# Mutations across the interface of a minibinder for a DUF6916 domain

The target is the DUF6916 domain-containing protein from Caldilineaceae bacterium.

Target sequence: MPVLDNFTSTDFSAHINQPFLLELESLPPILLQLRAVQKLDNNEKTRPAYQQGPFAVVFNGPLRPILPQQVYSVQHPTMGQLQLLFTPIGPSGASMQYKATLV

Starting minibinder: MKLKEILDKAIVIKPKKGHKVEIYLDKEGKLLVETFLLDEKGKWELFSESYVPNPGSLEISKKFFKAILESVKFYLSDNGEEPYEKYFENN

This is the structural model for those sequences.
């Protein structure tokens, strides 16, 4: 299955707060907003400096529907089409939050 | 075309009777999505508010913007809730 390639945490950080559209097969796309980019590797001493460490991106979406954990096609005006494994984190204020982990 | 230039004033959507959704930039440049309900006296009362912070100079197509509006309309209406709940039930 295709997975997001060649995008770095810096690439996503340039688009914080911007709209993304999550595509669904038989429903209108879901509007998401990129809220955070989180580096996940606390052991940078064990990683060669030339390698991108793992990171997560957090999206806000509508409170409903709650998207199950799976890979979704997501579109952004600049980044194009992305394939992201979304995991629901839970509600936060008026939004449902999702995390996608990338390497 | 920048999102700010598209939304230089409120866009009003009425997904069903007695419901109004306004999408606009507030004075701080934040993209707001507000839902109003019509009361018995014909006055619109604010029911809910969601922020999509302004992306600044992000350029979007009219197709992408229309998809944003369709998304807001569908997922805030009665017509959207029941079908998508069935769509996401795991078997």
């Amino acid at each position: 299955m295709p997975v997001l390639d060649n995008f770095t945490s810096t690439d996503f950080s340039a688009h914080i707060n911007q709209p993304f559209l999550l595509e669904l097969e038989s429903l209108p796309p879901i509007l998401l907003q990129l809220r955070a980019v989180q580096k996940l590797d606390n052991n940078e001493k064990t990683r060669p400096a030339y390698q991108q460490g793992p990171f997560a991106v957090v999206f806000n979406g509508p409170l409903r529907p709650i998207l199950p954990q799976q890979v979704y096609s997501v579109q952004h005006p600049t980044m194009g089409q992305l394939q992201l494994l979304f995991t629901p984190i839970g509600p936060s204020g008026a939004s449902m939050q999702y995390k996608a982990t990338l390497v | 075309m920048k999102l700010k230039e598209i939304l230089d004033k409120a866009i009003v959507i009425k997904p069903k009777k007695g419901h109004k959704v306004e999408i606009y930039l507030d004075k701080e440049g934040k993209l707001l999505v507000e839902t109003f309900l019509l009361d018995e006296k014909g006055k619109w009362e604010l029911f809910s508010e969601s922020y999509v912070p302004n992306p600044g100079s992000l350029e979007i197509s009219k197709k992408f913007f229309k998809a944003i509006l369709e998304s807001v309309k569908f997922y805030l209406s009665d017509n959207g809730e029941e079908p998508y709940e069935k769509y996401f039930e795991n078997n």

Every pose, contact and ranking described here is computed, taken from a structure prediction model's own scoring of the interface, and none of it has been measured.

## Helix 1, its leading loop and the C-terminal tail

The first design carries Val52Gln, Glu59Leu and Phe64Leu. In the starting binder, which is the first incumbent, Val52 (strand 4) only grazes the target's Gln33, and Glu59 (helix 1) only grazes its Pro77. Phe64, further along helix 1, lies against the target's Pro19, Leu21, Gln75 and Pro77. The triple mutant ranks far lower, and the model no longer settles on a pose it trusts. Leucine offers less surface than phenylalanine at 64, which may contribute, but the three mutations cannot be separated. The incumbent stays.

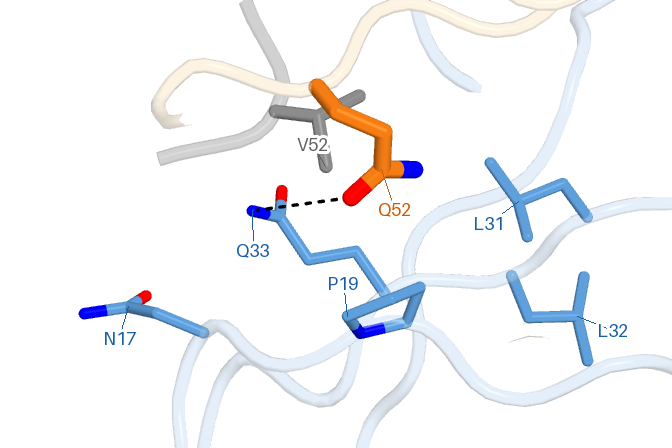
Close-up of Val52Gln, old side chain gray and new one orange, with target residues Asn17, Pro19, Leu31, Leu32 and Gln33 in blue. These views use one predicted model apiece and draw its polar contacts as dashes; some don't hold up in repeat predictions, and the text doesn't count them.

The next design has one mutation, Asn90Gln, near the end of helix 2, where Asn90 makes no lasting contact with the target. By the score it is level with the incumbent, which is kept. Gln90 finds no partner either. Nearby, Tyr84 loses its contact with the target's Arg64 and Phe88 its contact with Pro65. A residue facing away from the target would be expected to matter little.

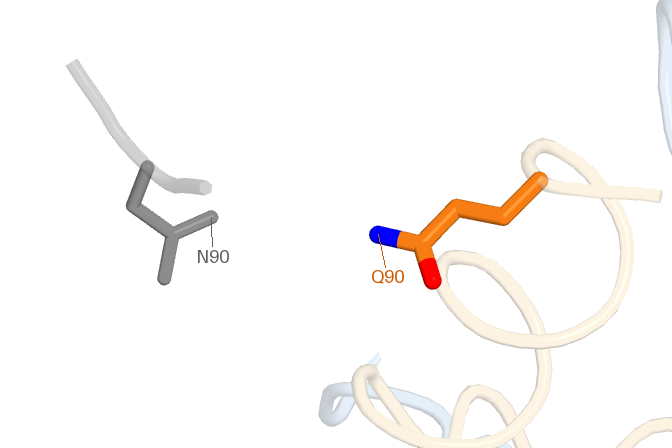
Close-up of Asn90Gln, with the old binder laid onto the new pose; no target residue is close enough to be drawn.

Glu70Ile, Tyr75Trp and Asn90Ile come together in the following design. Glu70 rests against the target's Pro28. Tyr75, one of the busiest residues in helix 1, hydrogen-bonds to the backbone of Pro28 and covers Pro28, Ile30 and Pro65. The design comes out behind in the prediction, again without a trustworthy pose, so the incumbent stands. Tryptophan is bulkier than tyrosine and may fit poorly at 75, but the other two changes could equally be to blame.

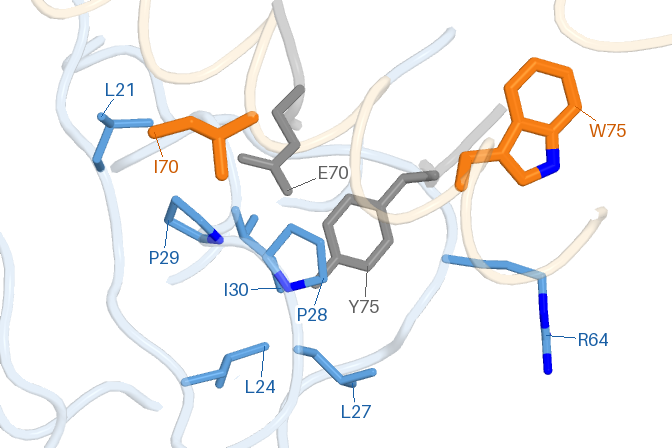
Close-up of Tyr75Trp and Glu70Ile, with the variant laid onto the earlier design's pose and target residues Leu21, Leu24, Leu27, Pro28, Pro29, Ile30 and Arg64 drawn.

Another design combines Pro53Arg, Phe74Ile and Tyr75Arg. Pro53, in the loop before helix 1, touches the target's Asn17, while Phe74 covers Leu27 and Pro28. The result is neither superior nor inferior by the score, and the incumbent is retained. The binder now sits differently: Arg53 and Ile74 make no lasting contact, while Arg75 hydrogen-bonds to the backbone of the target's Leu24 and Leu27. Those new polar contacts may offset what is lost.

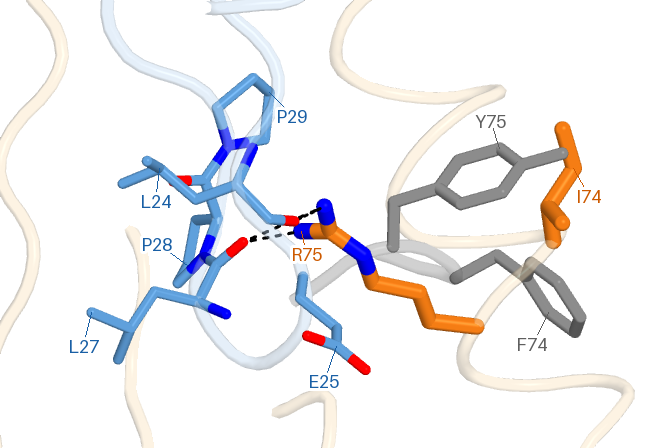
Close-up of Tyr75Arg and Phe74Ile, with the old binder laid onto the new pose and target residues Leu24, Glu25, Leu27, Pro28 and Pro29 drawn.

Pro53Asp, Ser71Ala and Tyr75Gln follow as a set. Ser71 hydrogen-bonds to the backbone of the target's Pro29 and Leu31. Once more the design ties with the incumbent, which remains in place. In a shifted pose Asp53 touches nothing lastingly, Ala71 only brushes the target's Gln75, and Gln75 of the binder moves to the target's Glu23. Contacts from Leu58, Phe74 and Tyr84 also disappear. The contacts do not explain why so many losses leave the ranking unchanged.

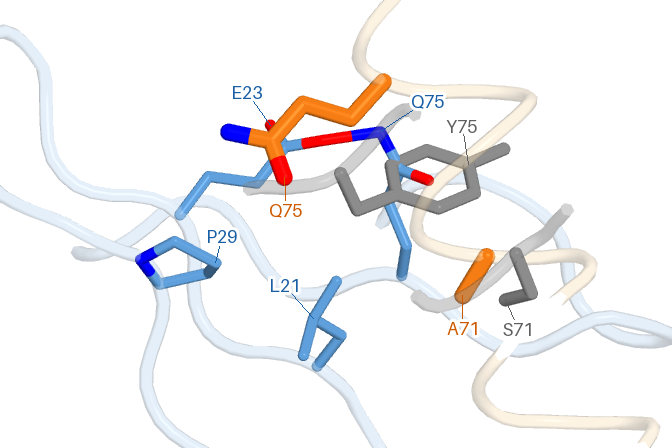
Close-up of Tyr75Gln and Ser71Ala, with the old binder laid onto the new pose and target residues Leu21, Glu23, Pro29 and Gln75 drawn.

## The middle of helix 1, and helix 2 behind it

Tyr24Glu, Ala67Arg and Ile68Val are tried next. Tyr24, in strand 2, has no lasting contact. Ala67 lies close to the target's Leu21 and Pro29 without gripping them, and Ile68 sits on Pro19 and Leu31. This design ranks far higher and becomes the incumbent, carrying Glu24, Arg67 and Val68 forward. Arg67 forms a salt bridge with the target's Glu23, hydrogen-bonds to its Gln75 and lies along Leu21 and Pro29. Val68 covers Leu21 and Leu31, and strand 4 gains hydrogen bonds to Gln33 and Asn17. The pairing of opposite charges at Arg67 is the likeliest source of the gain, though no variant isolates it.

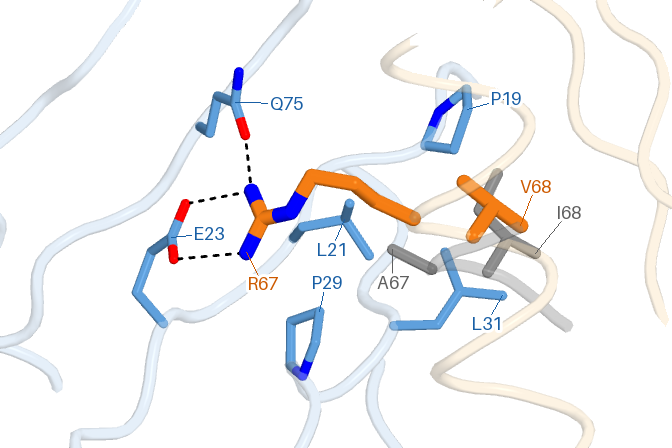
Close-up of Ala67Arg and Ile68Val, with target residues Pro19, Leu21, Glu23, Pro29, Leu31 and Gln75 drawn.

Ser71Val is then made alone. Ser71 still hydrogen-bonds to the backbone of Pro29 and Leu31 and rests on Pro29. The mutant is far inferior by the score, so the incumbent keeps serine. Val71 stays against the target's Pro29, but the hydrogen bonds are gone, because valine's side chain cannot form them. That loss probably matters here, even though Ser71Ala passed without penalty in the earlier, mixed design.

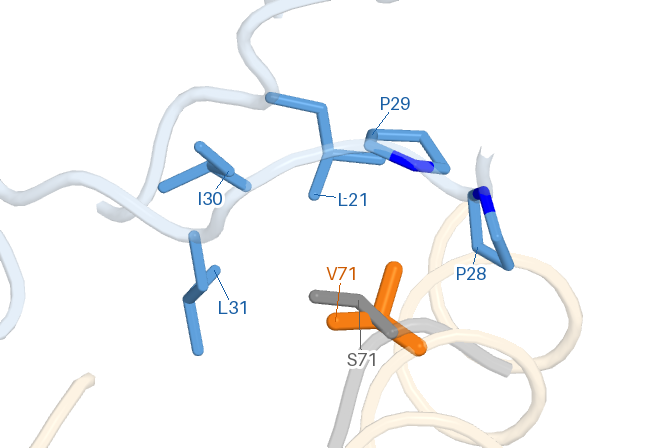
Close-up of Ser71Val, with target residues Leu21, Pro28, Pro29, Ile30 and Leu31 drawn.

Glu70Phe, Glu85Arg and Tyr87Met reach into helix 2. Glu70 touches the target's Pro28. Glu85 forms a salt bridge with Arg64 and lies on Pro65. Tyr87 covers Leu24 and Leu27 and hydrogen-bonds to the backbone of Glu25. The design comes out far behind in the prediction, and the incumbent is unchanged. Phe70 still meets Pro28, but Arg85 has no lasting partner and Met87 keeps only Leu27. Placing a positive charge near the target's Arg64 is a plausible part of the problem, though the changes come as a group.

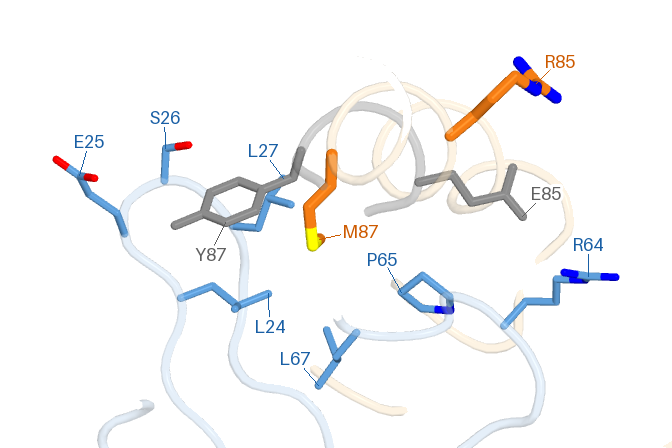
Close-up of Tyr87Met and Glu85Arg, with target residues Leu24, Glu25, Ser26, Leu27, Arg64, Pro65 and Leu67 drawn.

Position 71 returns with Ser71Leu alone, replacing the same hydrogen-bonding serine. It, too, ranks far lower and is not carried forward. In a different pose, Leu71 gathers many contacts: the target's Pro19, Phe20, Leu21, Gln75, His76 and Pro77. More nonpolar contact evidently does not make up for the change, perhaps because leucine cannot replace serine's polar bonds.

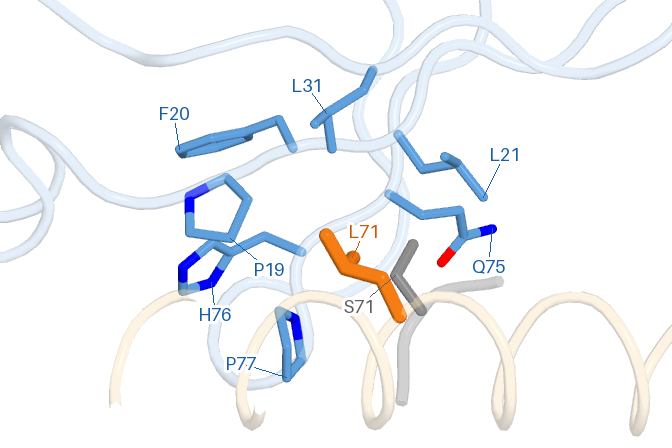
Close-up of Ser71Leu, with the old binder laid onto the new pose and target residues Pro19, Phe20, Leu21, Leu31, Gln75, His76 and Pro77 drawn.

Phe74Ile is now made by itself. Phe74 covers the target's Leu27 and Pro28. The mutant is far inferior by the score, leaving the incumbent as it was. The pose changes and Ile74 finds no lasting contact. Isoleucine lacks the broad aromatic face of phenylalanine, a likely reason. The same change went unpunished beside Tyr75Arg on the starting binder, so its cost appears to depend on the surroundings.

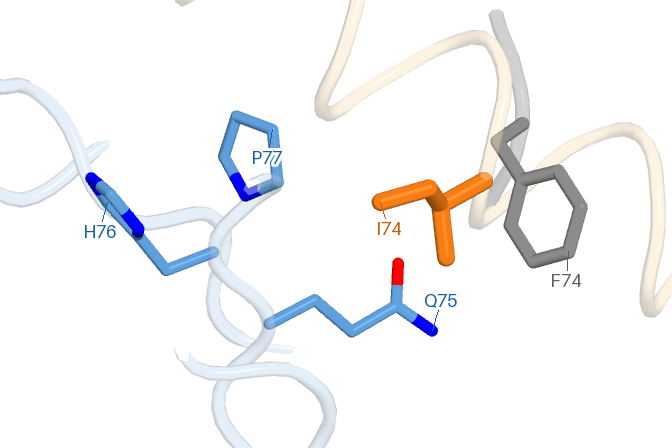
Close-up of Phe74Ile, with the old binder laid onto the new pose and target residues Gln75, His76 and Pro77 drawn.

## The strands, the end of helix 2 and position 75

Thr35Gln, Glu45Val and Phe88Leu are combined in the next design. Thr35 (strand 3) and Glu45 (strand 4) have no lasting contacts, whereas Phe88 (helix 2) covers the target's Leu24, Pro65, Leu67, Pro68 and Tyr72. The design ranks higher and replaces the incumbent, adding Gln35, Val45 and Leu88. Gln35 just reaches Leu31, and neither Val45 nor Leu88 holds the target firmly in this pose. Strand 4 does gain: Ser48 and Ser50 hydrogen-bond to Gln33, and Tyr51 pairs backbone to backbone with Asn17. These bonds may help, but they do not show which mutation is responsible.

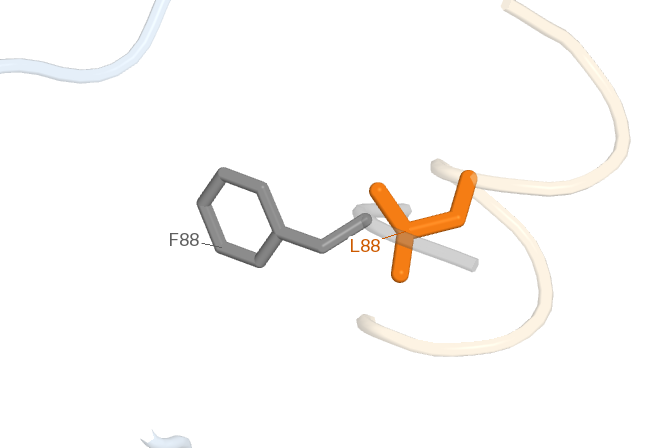
Close-up of Phe88Leu, with the old binder laid onto the new pose; no target residue is close enough to be drawn.

Tyr51Arg, Phe64Asn and Tyr84Met form another triple. Tyr51 holds its backbone pairing with the target's Asn17. Phe64 covers Pro19, Phe20, Leu21 and Pro77, and Tyr84 covers Leu27 and Pro65. This design comes out far behind in the prediction, with no reliable pose, and is set aside. Asparagine is small and polar, an unlikely match for the nonpolar patch around Phe64, but the other changes may share the blame.

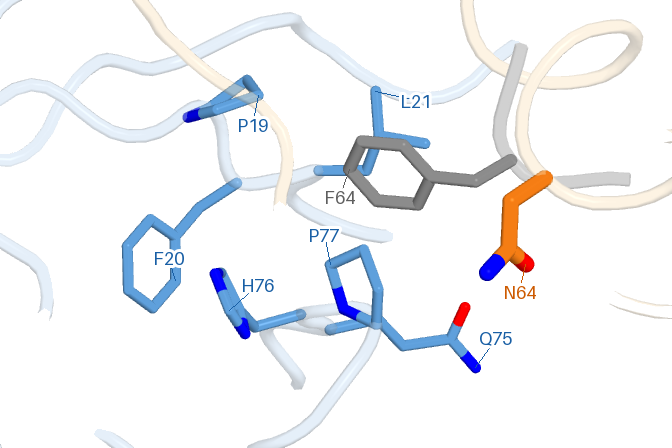
Close-up of Phe64Asn, with the variant laid onto the earlier design's pose and target residues Pro19, Phe20, Leu21, Gln75, His76 and Pro77 drawn.

Tyr75Gln now appears alone. Tyr75 hydrogen-bonds to the backbone of the target's Pro28 and covers Pro28, Pro29, Ile30 and Pro65. The mutant is superior by the score, so Gln75 joins the incumbent. It touches only Pro62, yet Tyr84 of helix 2 now hydrogen-bonds to the backbone of Pro28 and lies against that proline. The smaller glutamine probably leaves room for Tyr84 to take over.

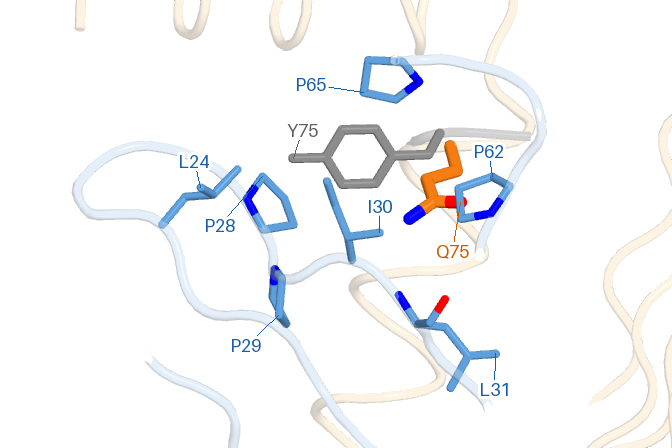
Close-up of Tyr75Gln, with target residues Leu24, Pro28, Pro29, Ile30, Leu31, Pro62 and Pro65 drawn.

## From the loop and strand 4 into helix 1

Asn54Leu, Ile60Leu and Phe74Leu come as a set. Asn54, in the loop, hardly meets the target's Thr78; Ile60 rests on Pro77; Phe74 covers Leu27 and Pro28. The design ranks far lower, and the incumbent is retained. Leu54 gains Pro19 and Leu60 keeps Pro77, but Leu74 holds only Pro28. The loss of aromatic surface at 74 is again a reasonable suspect, not a proven one.

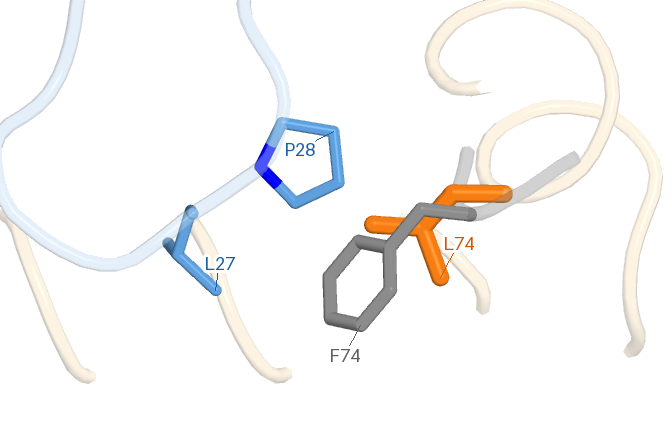
Close-up of Phe74Leu, with target residues Leu27 and Pro28 drawn.

Glu70Tyr, Ser71Tyr and Gln75Leu alter three helix 1 residues that touch, respectively, the target's Pro28, the backbone of Pro29 and Leu31, and Pro62. The combination is far inferior by the score and goes no further. The pose changes: Tyr70 has no lasting contact, Tyr71 meets the target's Leu21 and Gln75, and Leu75 makes only marginal contact. Tyrosine is much larger than serine, which may be what displaces the helix.

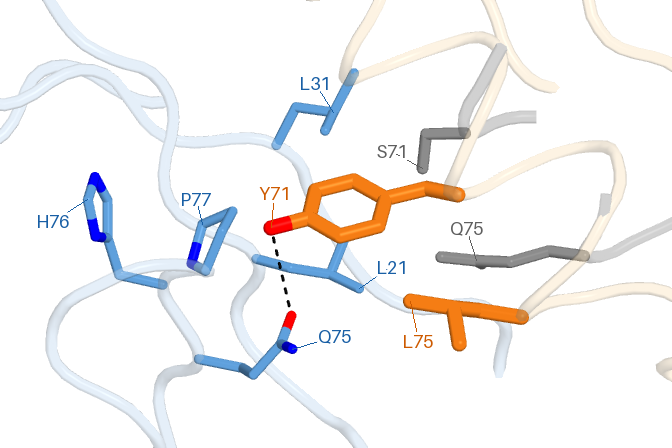
Close-up of Ser71Tyr and Gln75Leu, with the old binder laid onto the new pose and target residues Leu21, Leu31, Gln75, His76 and Pro77 drawn.

Leu37Phe, Ile60Leu and Phe64Trp are introduced together. Leu37 (strand 3) rests on the target's Ala94, Ile60 on Pro77, and Phe64 on Pro19, Phe20, Leu21 and Pro77. The design comes out behind in the prediction, and the incumbent holds. Phe37 scarcely meets Ala94 and Leu60 loses Pro77. Trp64 gains Gln75 and His76 but gives up Pro19 and Phe20, and the backbone pairing between Tyr51 and Asn17 is lost. Tryptophan may simply be too large here.

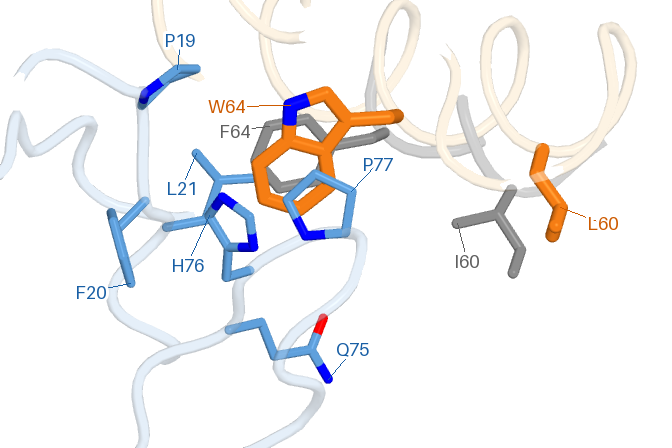
Close-up of Phe64Trp and Ile60Leu, with target residues Pro19, Phe20, Leu21, Gln75, His76 and Pro77 drawn.

Phe64Trp recurs with Glu49Gln and Asn91His. Glu49 (strand 4) hydrogen-bonds to the target's Gln33 through its backbone, and Asn91, at the C-terminus, lightly meets Gln70. This design also ranks lower and is not adopted. Gln49 keeps the backbone bond and His91 changes little. Trp64 again trades Pro19 for Gln75 and His76, while Ile60 loses Pro77. Tryptophan's extra bulk remains the likeliest fault.

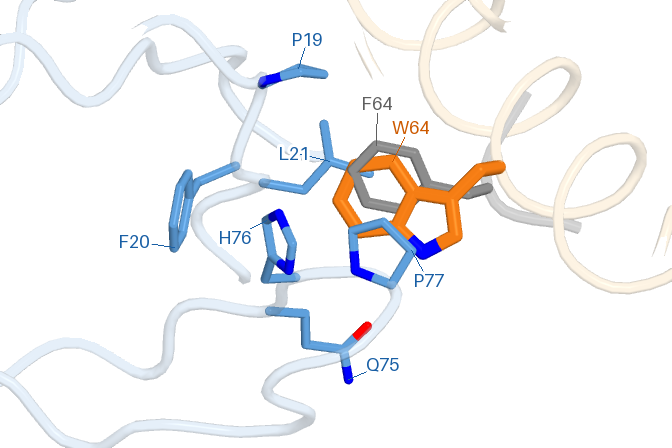
Close-up of Phe64Trp, with target residues Pro19, Phe20, Leu21, Gln75, His76 and Pro77 drawn.

Lys41Glu, Tyr51Ile and Val52Leu make up another design. Lys41, in a loop, has no lasting contact; Tyr51 pairs with Asn17 through its backbone; Val52 now rests on Pro19. The design is on a par with the incumbent by the score, so nothing is carried forward. Glu41 stays free, Ile51 keeps the backbone pairing, and Leu52 adds Pro77. Since that pairing does not use the side chain, isoleucine can plausibly stand in for tyrosine.

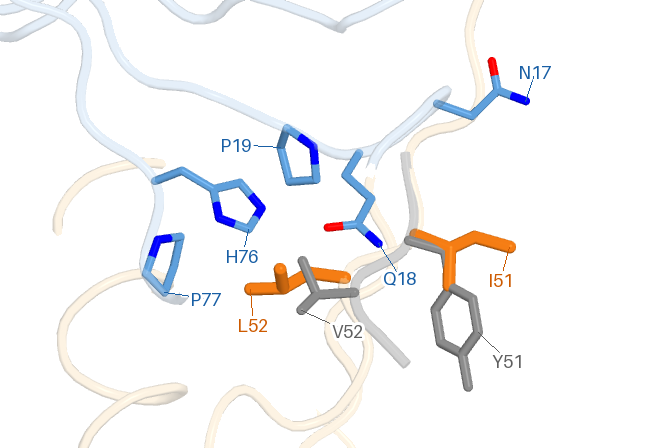
Close-up of Val52Leu and Tyr51Ile, with target residues Asn17, Gln18, Pro19, His76 and Pro77 drawn.

The run ends with the Tyr75Gln design as the overall best, predicted to be far superior to the start. It carries Tyr24Glu, Thr35Gln, Glu45Val, Ala67Arg, Ile68Val, Tyr75Gln and Phe88Leu.

Best design: MKLKEILDKAIVIKPKKGHKVEIELDKEGKLLVEQFLLDEKGKWVLFSESYVPNPGSLEISKKFFKRVLESVKFQLSDNGEEPYEKYLENN

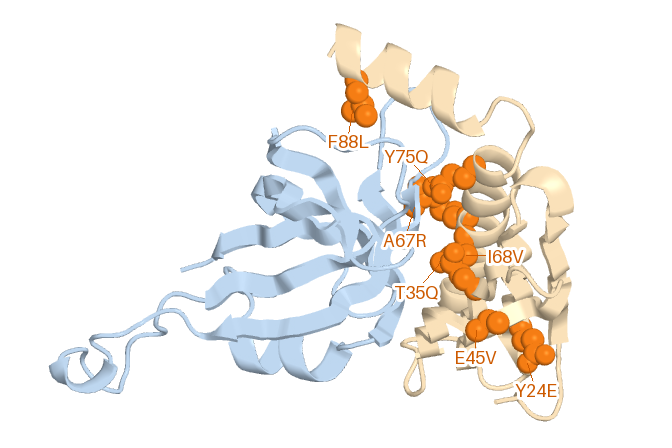
The whole final complex, target pale blue and binder pale orange, with the side chains that differ from the start as orange spheres.

## What this target wants from a binder

The predictions favor a helix 1 that matches a mostly nonpolar surface and meets its polar spots precisely. Position 64 favors phenylalanine against the target's Pro19, Phe20, Leu21 and Pro77; designs with leucine, asparagine or tryptophan there all rank lower, though always in company. Position 67 appears to want arginine, which can reach Glu23 and Gln75.

Position 71 favors a small side chain that hydrogen-bonds to the backbone of Pro29 and Leu31. Valine and leucine are each costly alone; alanine was tolerated once, in a mixed design. Position 74 favors phenylalanine over Leu27 and Pro28, most clearly in the improved background. At 75, glutamine is preferred to tyrosine, apparently because Tyr84 can then serve Pro28.

On helix 2, keeping Glu85 opposite Arg64 and Tyr87 near Leu24, Leu27 and Glu25 looks prudent, though their replacements were tested only together. Leucine at 88 belongs to a successful combination, and in the final pose it does rest on Pro65, Leu67 and Pro68. Strand 4 contributes largely through hydrogen bonds to Asn17 and Gln33, several of them made by its backbone, so some side chains there can vary.

The predictions advise against bulky replacements at 64 and 71, against losing the aromatic ring at 74, and against judging a mutation by its number of contacts alone.